The target is 4a-hydroxytetrahydrobiopterin dehydratase from a bacterium, an enzyme that helps recycle the pterin cofactor used by aromatic amino acid hydroxylases. The sequence shown may be one domain of the protein.

Target sequence: MQWNEKDKSISKTFEFNSYLDGIDFVNEIANLAEQENHHPDITIGYCKVTITLTTHDAGEITEKDYRLAKLIDDLRG

The binder is an antibody Fv, a heavy-chain and a light-chain variable domain, with each chain numbered sequentially from its first residue.

Starting design: VH: DVKLVESGGGLVKLGGSLKLSCAASGFTGNILLLSWVRQTPEKRLELVATIYDDGYVLYHPDTMKGRFTISRDNAKNTLYLQMSSLKSEDTALYYCARLRVSLGFGFDYWGQGTTLTVSS VL: DVVMTQTPLSLPVSLGDPASISCRSSQSLVLSNGNSRLHWYLQKPGQSPKLLIYKVSNRASGVPDKFSGSGSGTDFTLKISRVEAEDQGVYFCSQGLQFPITFGGGTKLEIK

Predicted starting complex, target first:
């Protein structure tokens, strides 16, 4: 598991066996984001979901981004 | 085999201090979230604290504020609970447990527990 | 905090009979995707709790299919189709919606 750092953000692409499994994953992430009050950018492709995290207030990566990334990785199992 | 083993419990007087430990073994990969959960003499279960792998405290109750400190040492795969200013209501069986996001914030592994008894 | 209320507190059951345990939360446990973060644990005599069912109806690894969970929102039920001696213990429900994670008061199941 590895999040790629670029341009003051971190991102990771997750792959799925079906499109709807990716959508369910997006919904779970949405609930984590609301819980943590920290929201990623999410791009949904065919059986792929790309999550991008940055802290807009700071204009950079912060501990909030890394902690939410960890929760998202643990969500996947 | 996956195991969580608590230690350090005992008999302590009111106002005293004690440090609990939990040794983790057999887990593949990183353990993201570890918690202390206690079971009172009335058998009620209560979350005491939850900590991330990097030492950031996810949850610490206001009622135990300033008295209990959760920490961990990943080099030793050990979770700690430093307790001070102990009260009779802190008498309980203290469990170490792994918390999983994929299970909807459920505990999939529990240790055997270590008993703290606070005497007057 | 989310308050979890279990009924009954004590459940004597004849060997081989079904059992049903109720859990009610003080607020809805439903997430935007329709899933609820409601879990069941079994603590057998002299043992630590073990995860039995997670997210309402999913059996944990190694849990036999005589255990089933149902419910939504605030009302949840654990059913045991045929009670055996090894099913004795205290059953706890728990919510994973928000911190602190909270537990019901427990239901003690005994063979009468």

The site is almost wholly helical. One stretch, from Asn27 to Glu36, is polar and partly acidic, with Ala30 and Leu32 among its few nonpolar residues. The other, from Glu63 to the chain end at Gly77, mixes basic Arg67, Lys70 and Arg76 with acidic Asp74 and the greasy Leu71 and Leu75. In the starting design the heavy chain covers most of the second stretch: Leu32 and Tyr52 lie over Leu71, Asp53 and Asp54 pair with Lys70, Arg100 pairs with Asp74, and Val101 and Phe105 reach Leu32 of the target. The light chain meets the first stretch through Leu31, Asn33 and Asn35. All structures and all binding outcomes here are computed by a structure prediction model; none is measured in an assay.

The first mutant is heavy-chain Tyr52Phe/Ser102Asp. It is predicted to be strongly damaging. Tyr52 rests against the target's Arg67 and Leu71, and Ser102 against Leu75, but the model finds no reliable placement for the mutant, so its contacts cannot be compared. Phe52 stays aromatic and loses only a hydroxyl, whereas Asp102 brings a negative charge to a region that includes the target's Asp74; that charge may be the larger problem, though the pair does not separate the two edits.

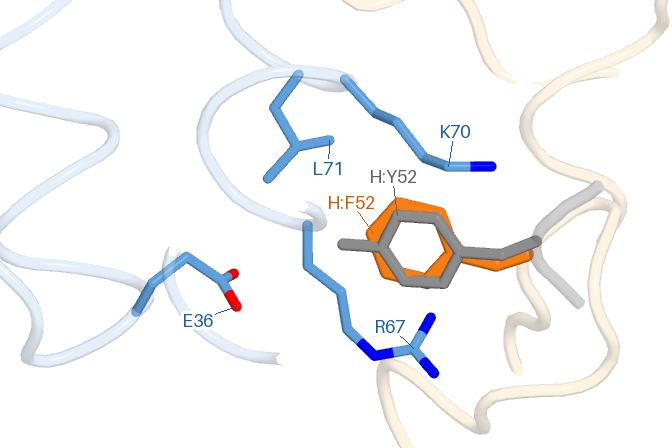
Heavy-chain Tyr52Phe near target residues Glu36, Arg67, Lys70 and Leu71, with the old side chain gray, the new one orange and the target's residues blue. Only one of the repeated predictions is pictured each time, with dashes for its possible hydrogen bonds; the text follows the consensus of the predictions, so the two can differ.

Next, from the unchanged starting design, comes heavy-chain Tyr56Gly/Phe105Arg. The predicted effect is strongly negative. Tyr56 covers the target's Arg67 and Phe105 sits against its Leu32; again the mutant has no dependable pose. Gly56 has no side chain to offer Arg67, and Arg105 puts a charge where an aromatic ring met a leucine, so either edit could plausibly cost binding.

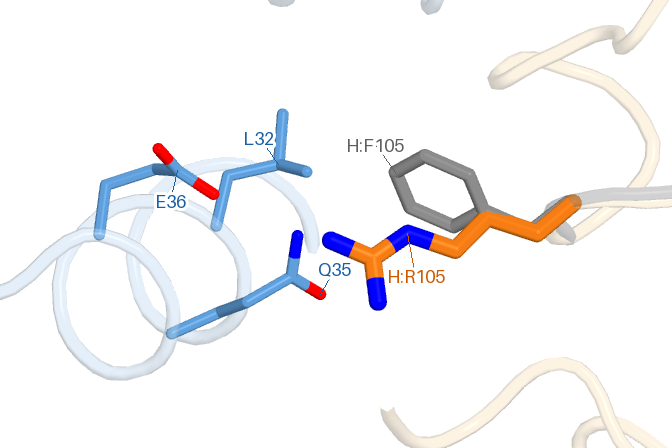
Heavy-chain Phe105Arg, laid onto the earlier design's pose, near target residues Leu32, Gln35 and Glu36.

Heavy-chain Tyr56Phe/Val101Ala makes gentler changes to the same starting design. It underperforms in silico, by a plain margin. Phe56 still covers the target's Arg67. Ala101 keeps its backbone hydrogen bond to Asp74 but no longer reaches Leu32 or Leu75, while light-chain Asn35 loses its hydrogen bond to Glu28. The shorter side chain at 101 probably leaves nonpolar surface less well filled, although the edits are not tested apart.

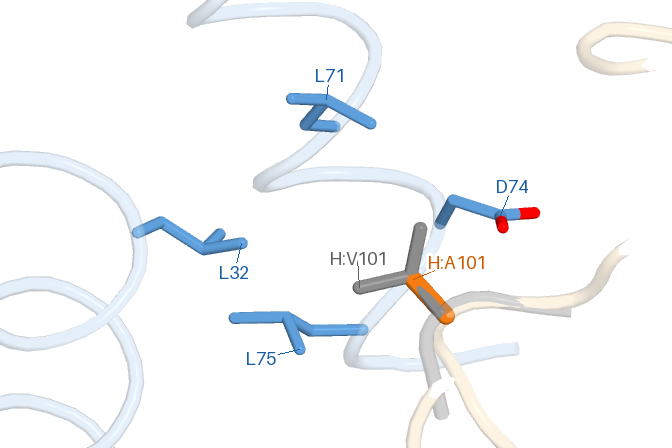
Heavy-chain Val101Ala near target residues Leu32, Leu71, Asp74 and Leu75.

Heavy-chain Ser102Arg/light-chain Asn33Tyr now alters both chains. The pair is predicted to improve binding, and it becomes the best design so far. Where Ser102 touches only the target's Leu75, Arg102 also lies against Gly77 and hydrogen-bonds to the backbone of Arg76. Tyr33 gives up Asn33's contacts with Asn27 and Glu28 without settling anywhere, while neighbouring Leu31 gains contact with both. A long, positively charged side chain seems to suit the end of the target's helix, but the gain belongs to the pair.

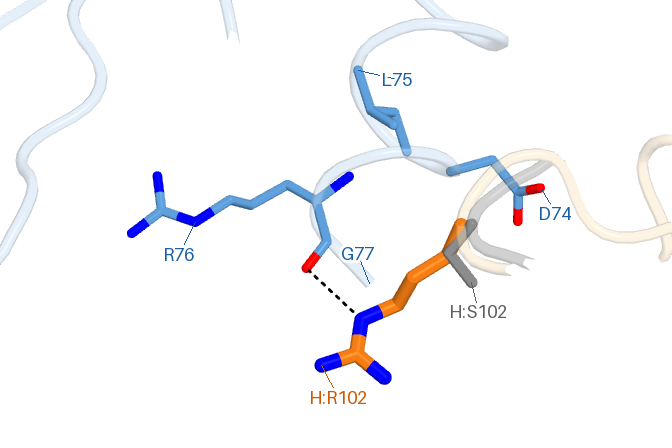
Heavy-chain Ser102Arg near target residues Asp74, Leu75, Arg76 and Gly77.

The best design so far then receives heavy-chain Leu58Tyr/light-chain Asn35Ser. This mutant outperforms it in silico and is carried forward. Leu58 only grazes the target's Gln35 and Glu36; Tyr58 hydrogen-bonds to both and lies against Glu36. Ser35 drops Asn35's hydrogen bond to Glu28, and light-chain Tyr33 now rests on Asn27. Tyrosine's mix of ring and hydroxyl plausibly fits this polar patch better than leucine does, and the loss at position 35 is evidently affordable in this pairing.

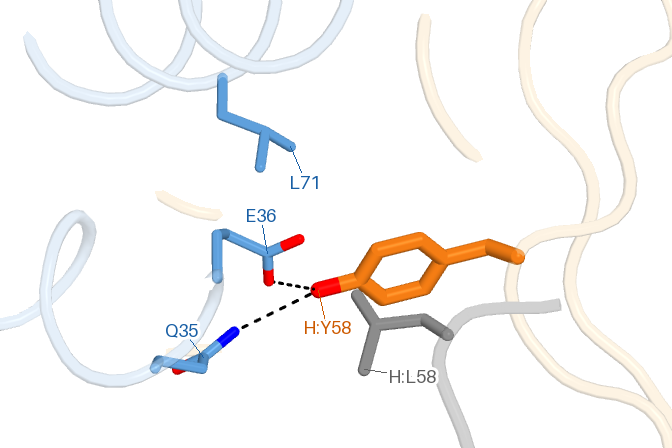
Heavy-chain Leu58Tyr near target residues Gln35, Glu36 and Leu71.

Heavy-chain Leu32His/Tyr58Asn edits two contact positions at once. It is predicted to impair binding severely. Leu32 spans the target's Lys70, Leu71 and Asp74, while His32 keeps only Asp74. Asn58 makes no lasting contact in place of Tyr58's bonds to Gln35 and Glu36, and Asp54 loses its salt bridge with Lys70. Both replacements are smaller or more polar than what they replace, and the loss of contact at both sites fits the result without dividing the blame.

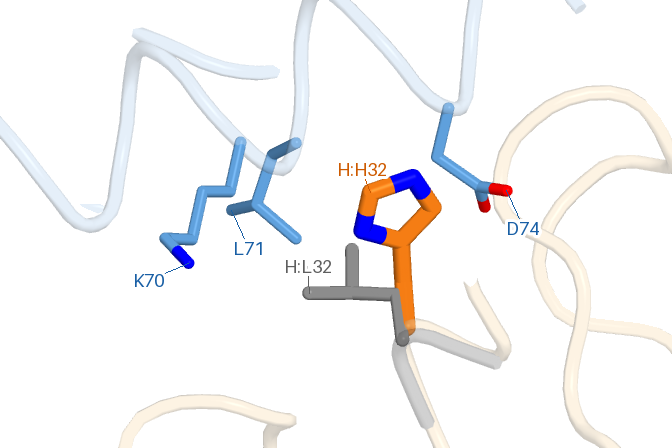
Heavy-chain Leu32His near target residues Lys70, Leu71 and Asp74.

Heavy-chain Leu33Gly/light-chain Ser32Asp changes two positions at the fringe of the interface. The best design so far stays far ahead in the prediction. Leu33 has only a marginal contact with the target's Leu71, which Gly33 gives up; Asp32 stays as marginal against Asn31 as Ser32 is. Light-chain Tyr33 even gains contact with Asn31, while heavy-chain Tyr58 loses its bond to Gln35. These small shifts do not explain so large a drop; glycine's added backbone freedom is one possible contributor.

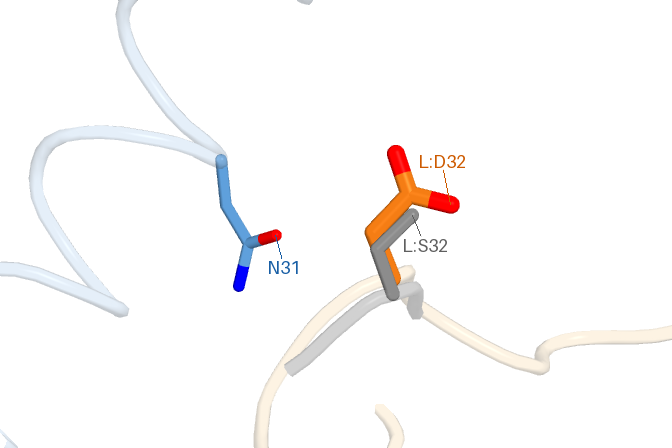
Light-chain Ser32Asp near target residue Asn31.

Heavy-chain Arg102Glu/light-chain Tyr33Ser returns to two positions already edited. The predicted effect is strongly negative. Glu102 touches the target's Leu75 just as Arg102 does, so contact alone does not account for the drop. Ser33 keeps Asn27 and gains a hydrogen bond to Glu28, but loses Ala30 and the backbone hydrogen bond to Asn31 that Tyr33 makes. Reversing the charge at 102, in a region that includes Asp74, is a likely liability, with the smaller residue at 33 a possible second one.

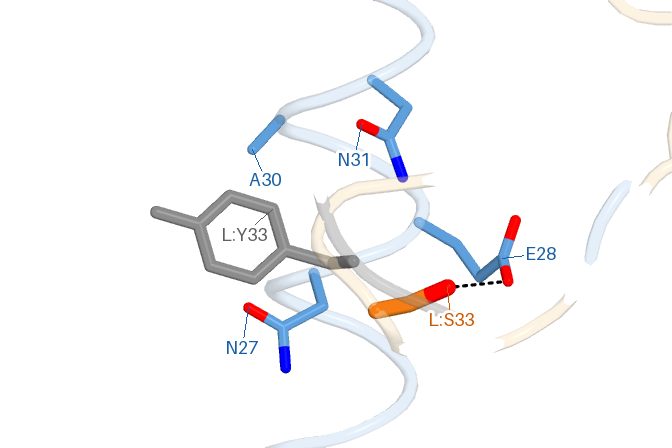
Light-chain Tyr33Ser near target residues Asn27, Glu28, Ala30 and Asn31.

Heavy-chain Tyr52Phe/light-chain Tyr33Asn pairs an edit seen before with a return to the starting residue. It is predicted to be tolerated, scarcely different from the best design so far, which is kept. Phe52 holds the target's Arg67 and Leu71 but not Lys70. Asn33 trades Tyr33's contacts with Ala30 and Asn31 for a hydrogen bond to Glu28. Gains and losses appear to offset each other, which suggests that neither edit is ruinous in this setting.

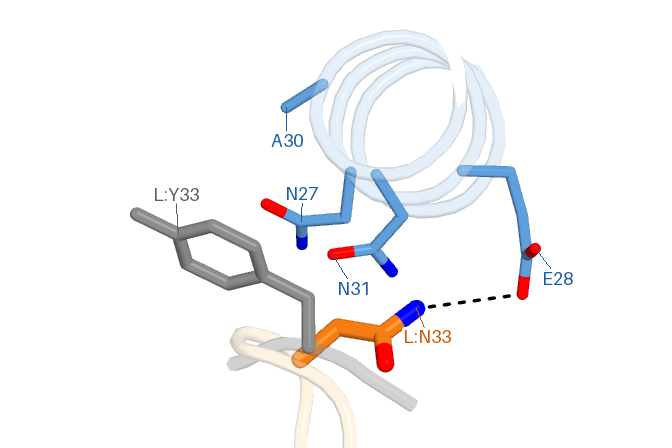
Light-chain Tyr33Asn near target residues Asn27, Glu28, Ala30 and Asn31.

In heavy-chain Arg100Asn/Arg102His, two arginines of the same loop are replaced together. The mutant is predicted to be strongly damaging. Arg100 forms a salt bridge with the target's Asp74, and Asn100 finds no stable partner. His102 moves from Leu75 to Gly77, and the backbone hydrogen bond from Val101 to Asp74 disappears as well. Losing the full positive charge opposite Asp74 is a reasonable explanation, though the share due to position 102 stays open.

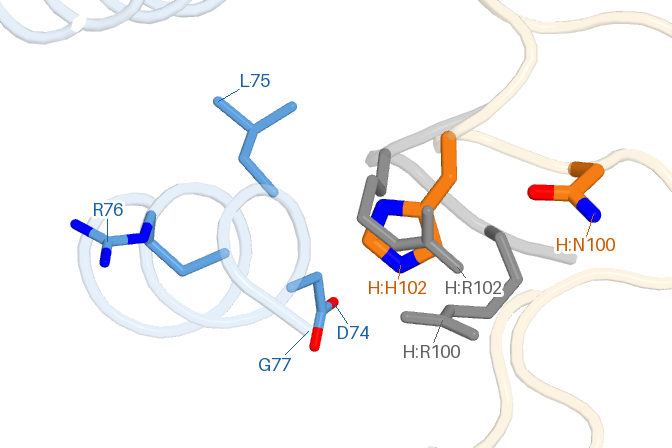
Heavy-chain Arg102His and Arg100Asn near target residues Asp74, Leu75, Arg76 and Gly77.

Heavy-chain Tyr58Ser/light-chain Leu31Ile follows. It is predicted to impair binding, plainly but not drastically. Ser58 loses every contact Tyr58 has with the target's Gln35 and Glu36, and Asp54 again loses its salt bridge with Lys70. Ile31 touches Asn27 and Glu28 as well as the Asn31 that Leu31 already meets, so the light-chain side looks no poorer. The short serine, unable to span the gap that tyrosine fills, is the likelier cost.

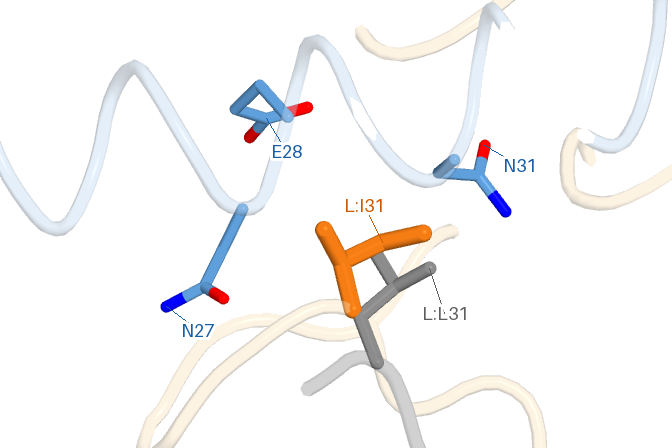
Light-chain Leu31Ile near target residues Asn27, Glu28 and Asn31, with the old binder laid onto the new pose.

Heavy-chain Asp53Leu/light-chain Tyr33Phe removes a charge from one chain and a hydroxyl from the other. It underperforms in silico by a wide margin. Phe33 reproduces all of Tyr33's contacts with the target's Asn27, Ala30 and Asn31. Leu53 still touches Lys70 but cannot form Asp53's salt bridge, and Asp54 loses its own bridge to the same lysine. The missing negative charge beside Lys70 is the more visible weakness.

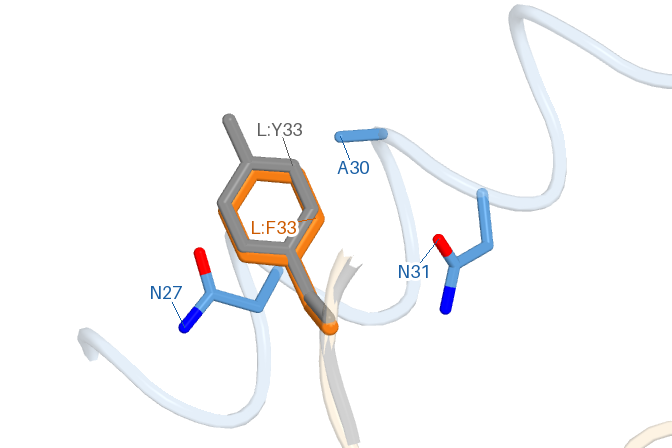
Light-chain Tyr33Phe near target residues Asn27, Ala30 and Asn31.

Heavy-chain Leu32Arg/Leu33Ile changes two neighbouring leucines. The predicted effect is negative, of plain size. Arg32 gains a salt bridge with the target's Asp74 but loses Leu71 and sits close to the like-charged Lys70. Arg100 gives up its own bridge to Asp74 and bonds to the backbone of Gly77 instead, and Ile33 makes no steady contact. The new arginine seems to replace an existing charge pair rather than add one.

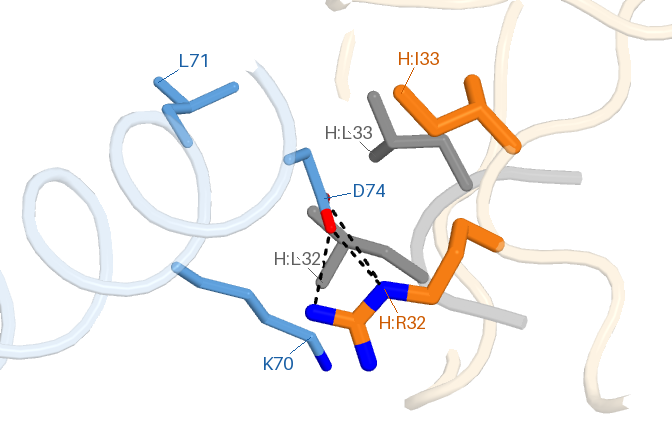
Heavy-chain Leu32Arg and Leu33Ile near target residues Lys70, Leu71 and Asp74.

Heavy-chain Leu33Gln/light-chain Leu97Met again edits the edge of the interface. It is predicted to be strongly damaging. Gln33 actually touches the target's Leu71 more firmly than Leu33 does, and Met97 grazes Gln35 much as Leu97 does. Elsewhere Asp54 loses its salt bridge with Lys70, and Tyr58 its bond to Gln35. Polar glutamine may be a poor replacement for leucine here, but the direct contacts do not show why the drop is so large.

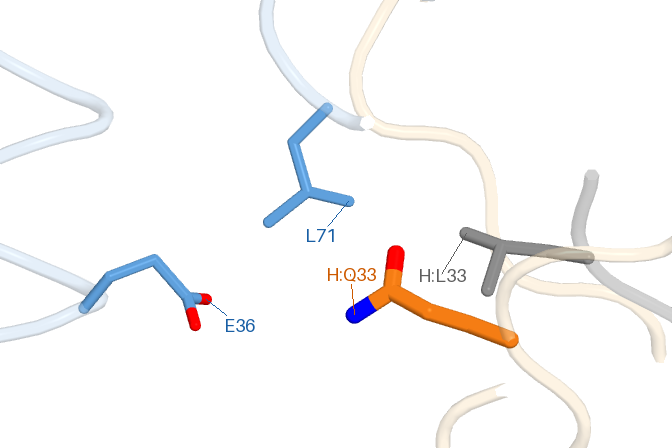
Heavy-chain Leu33Gln near target residues Glu36 and Leu71.

Heavy-chain Tyr52Phe appears once more, now as Tyr52Phe/light-chain Gly96Ala. The pair is predicted to be advantageous, and it becomes the best design so far. Phe52 keeps all of Tyr52's contacts with the target's Arg67, Lys70 and Leu71; Ala96, like Gly96, touches nothing on the target. Asp53 gains contact with Lys70, and light-chain Tyr33 with Asn31. The ring at 52 appears to matter more than its hydroxyl, but the contacts do not reveal which edit brings the gain.

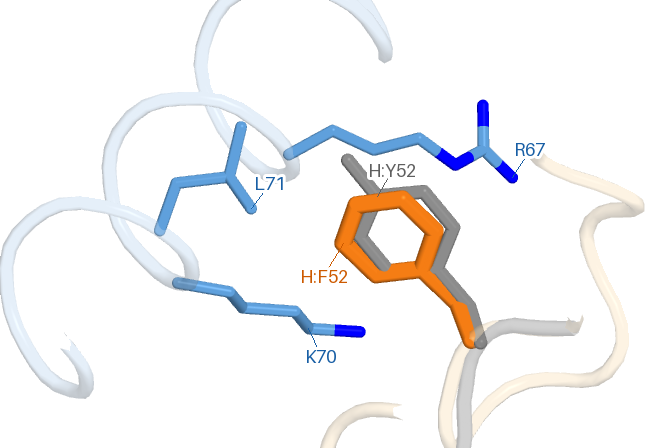
Heavy-chain Tyr52Phe near target residues Arg67, Lys70 and Leu71.

Heavy-chain Phe52Tyr/Phe105Leu restores the original tyrosine and trims a second ring. It is predicted to impair binding severely, and the best design so far stands. Tyr52 loses contact with the target's Lys70, and Asp54 loses its salt bridge there. Leu105 no longer reaches Leu32 and only brushes Gln35, both of which Phe105 covers. Since tyrosine at 52 serves well in earlier designs, the smaller, non-aromatic residue at 105 is the likelier fault.

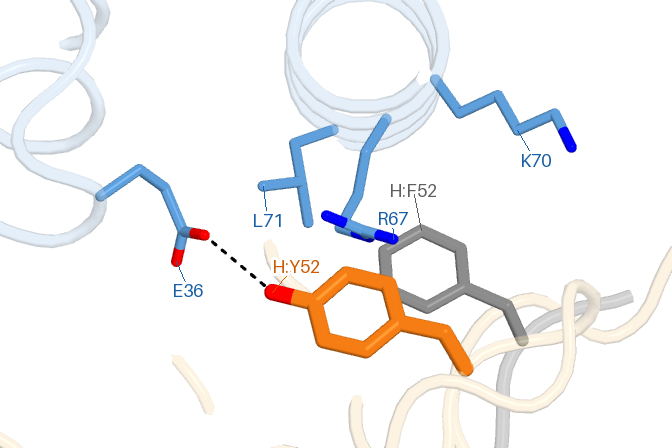
Heavy-chain Phe52Tyr near target residues Glu36, Arg67, Lys70 and Leu71.

The overall best is therefore the design carrying heavy-chain Tyr52Phe, Leu58Tyr and Ser102Arg with light-chain Asn33Tyr, Asn35Ser and Gly96Ala. It is predicted to be far better than the starting design, with a confidently modelled interface.

Final design: VH: DVKLVESGGGLVKLGGSLKLSCAASGFTGNILLLSWVRQTPEKRLELVATIFDDGYVYYHPDTMKGRFTISRDNAKNTLYLQMSSLKSEDTALYYCARLRVRLGFGFDYWGQGTTLTVSS VL: DVVMTQTPLSLPVSLGDPASISCRSSQSLVLSYGSSRLHWYLQKPGQSPKLLIYKVSNRASGVPDKFSGSGSGTDFTLKISRVEAEDQGVYFCSQALQFPITFGGGTKLEIK

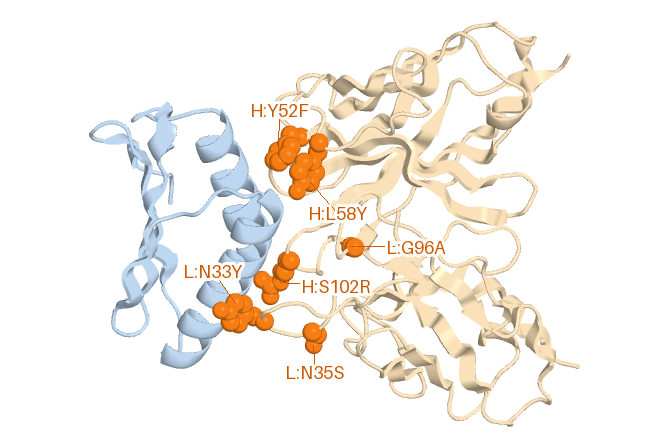
The whole final complex, with the target pale blue, the binder pale orange and the side chains that differ from the start shown as orange spheres.

What the predictions favor for this target is a heavy chain that matches the alternating charge and grease of the last helix. Position 32 wants a nonpolar side chain over Leu71; histidine and arginine both fare worse, each in a pair. Position 52 wants an aromatic ring, with phenylalanine at least as acceptable as tyrosine. Asp53 and Asp54 supply negative charge for Lys70, and losing it at 53 accompanies a large drop. Arg100 answers Asp74, Val101 fills space that alanine leaves open, and Phe105 covers Leu32 and Gln35 in a way neither arginine nor leucine matches.

At 102, arginine is the favored choice, while both acidic residues appear only in mutants that do much worse. At 58, tyrosine suits Gln35 and Glu36, and asparagine and serine lose the contact. Leucine at 33 is best left alone, even though its contact is slight and the reason is unclear. On the light chain, tyrosine at 33 works well against Asn27, Ala30 and Asn31, but asparagine is nearly as good in one pairing, so the preference is mild. The things to avoid are acidic groups near Asp74, lost negative charge near Lys70, and small or polar replacements where a large side chain covers the helices. Because every mutant combines two edits, these lessons are well-supported leanings, not isolated effects.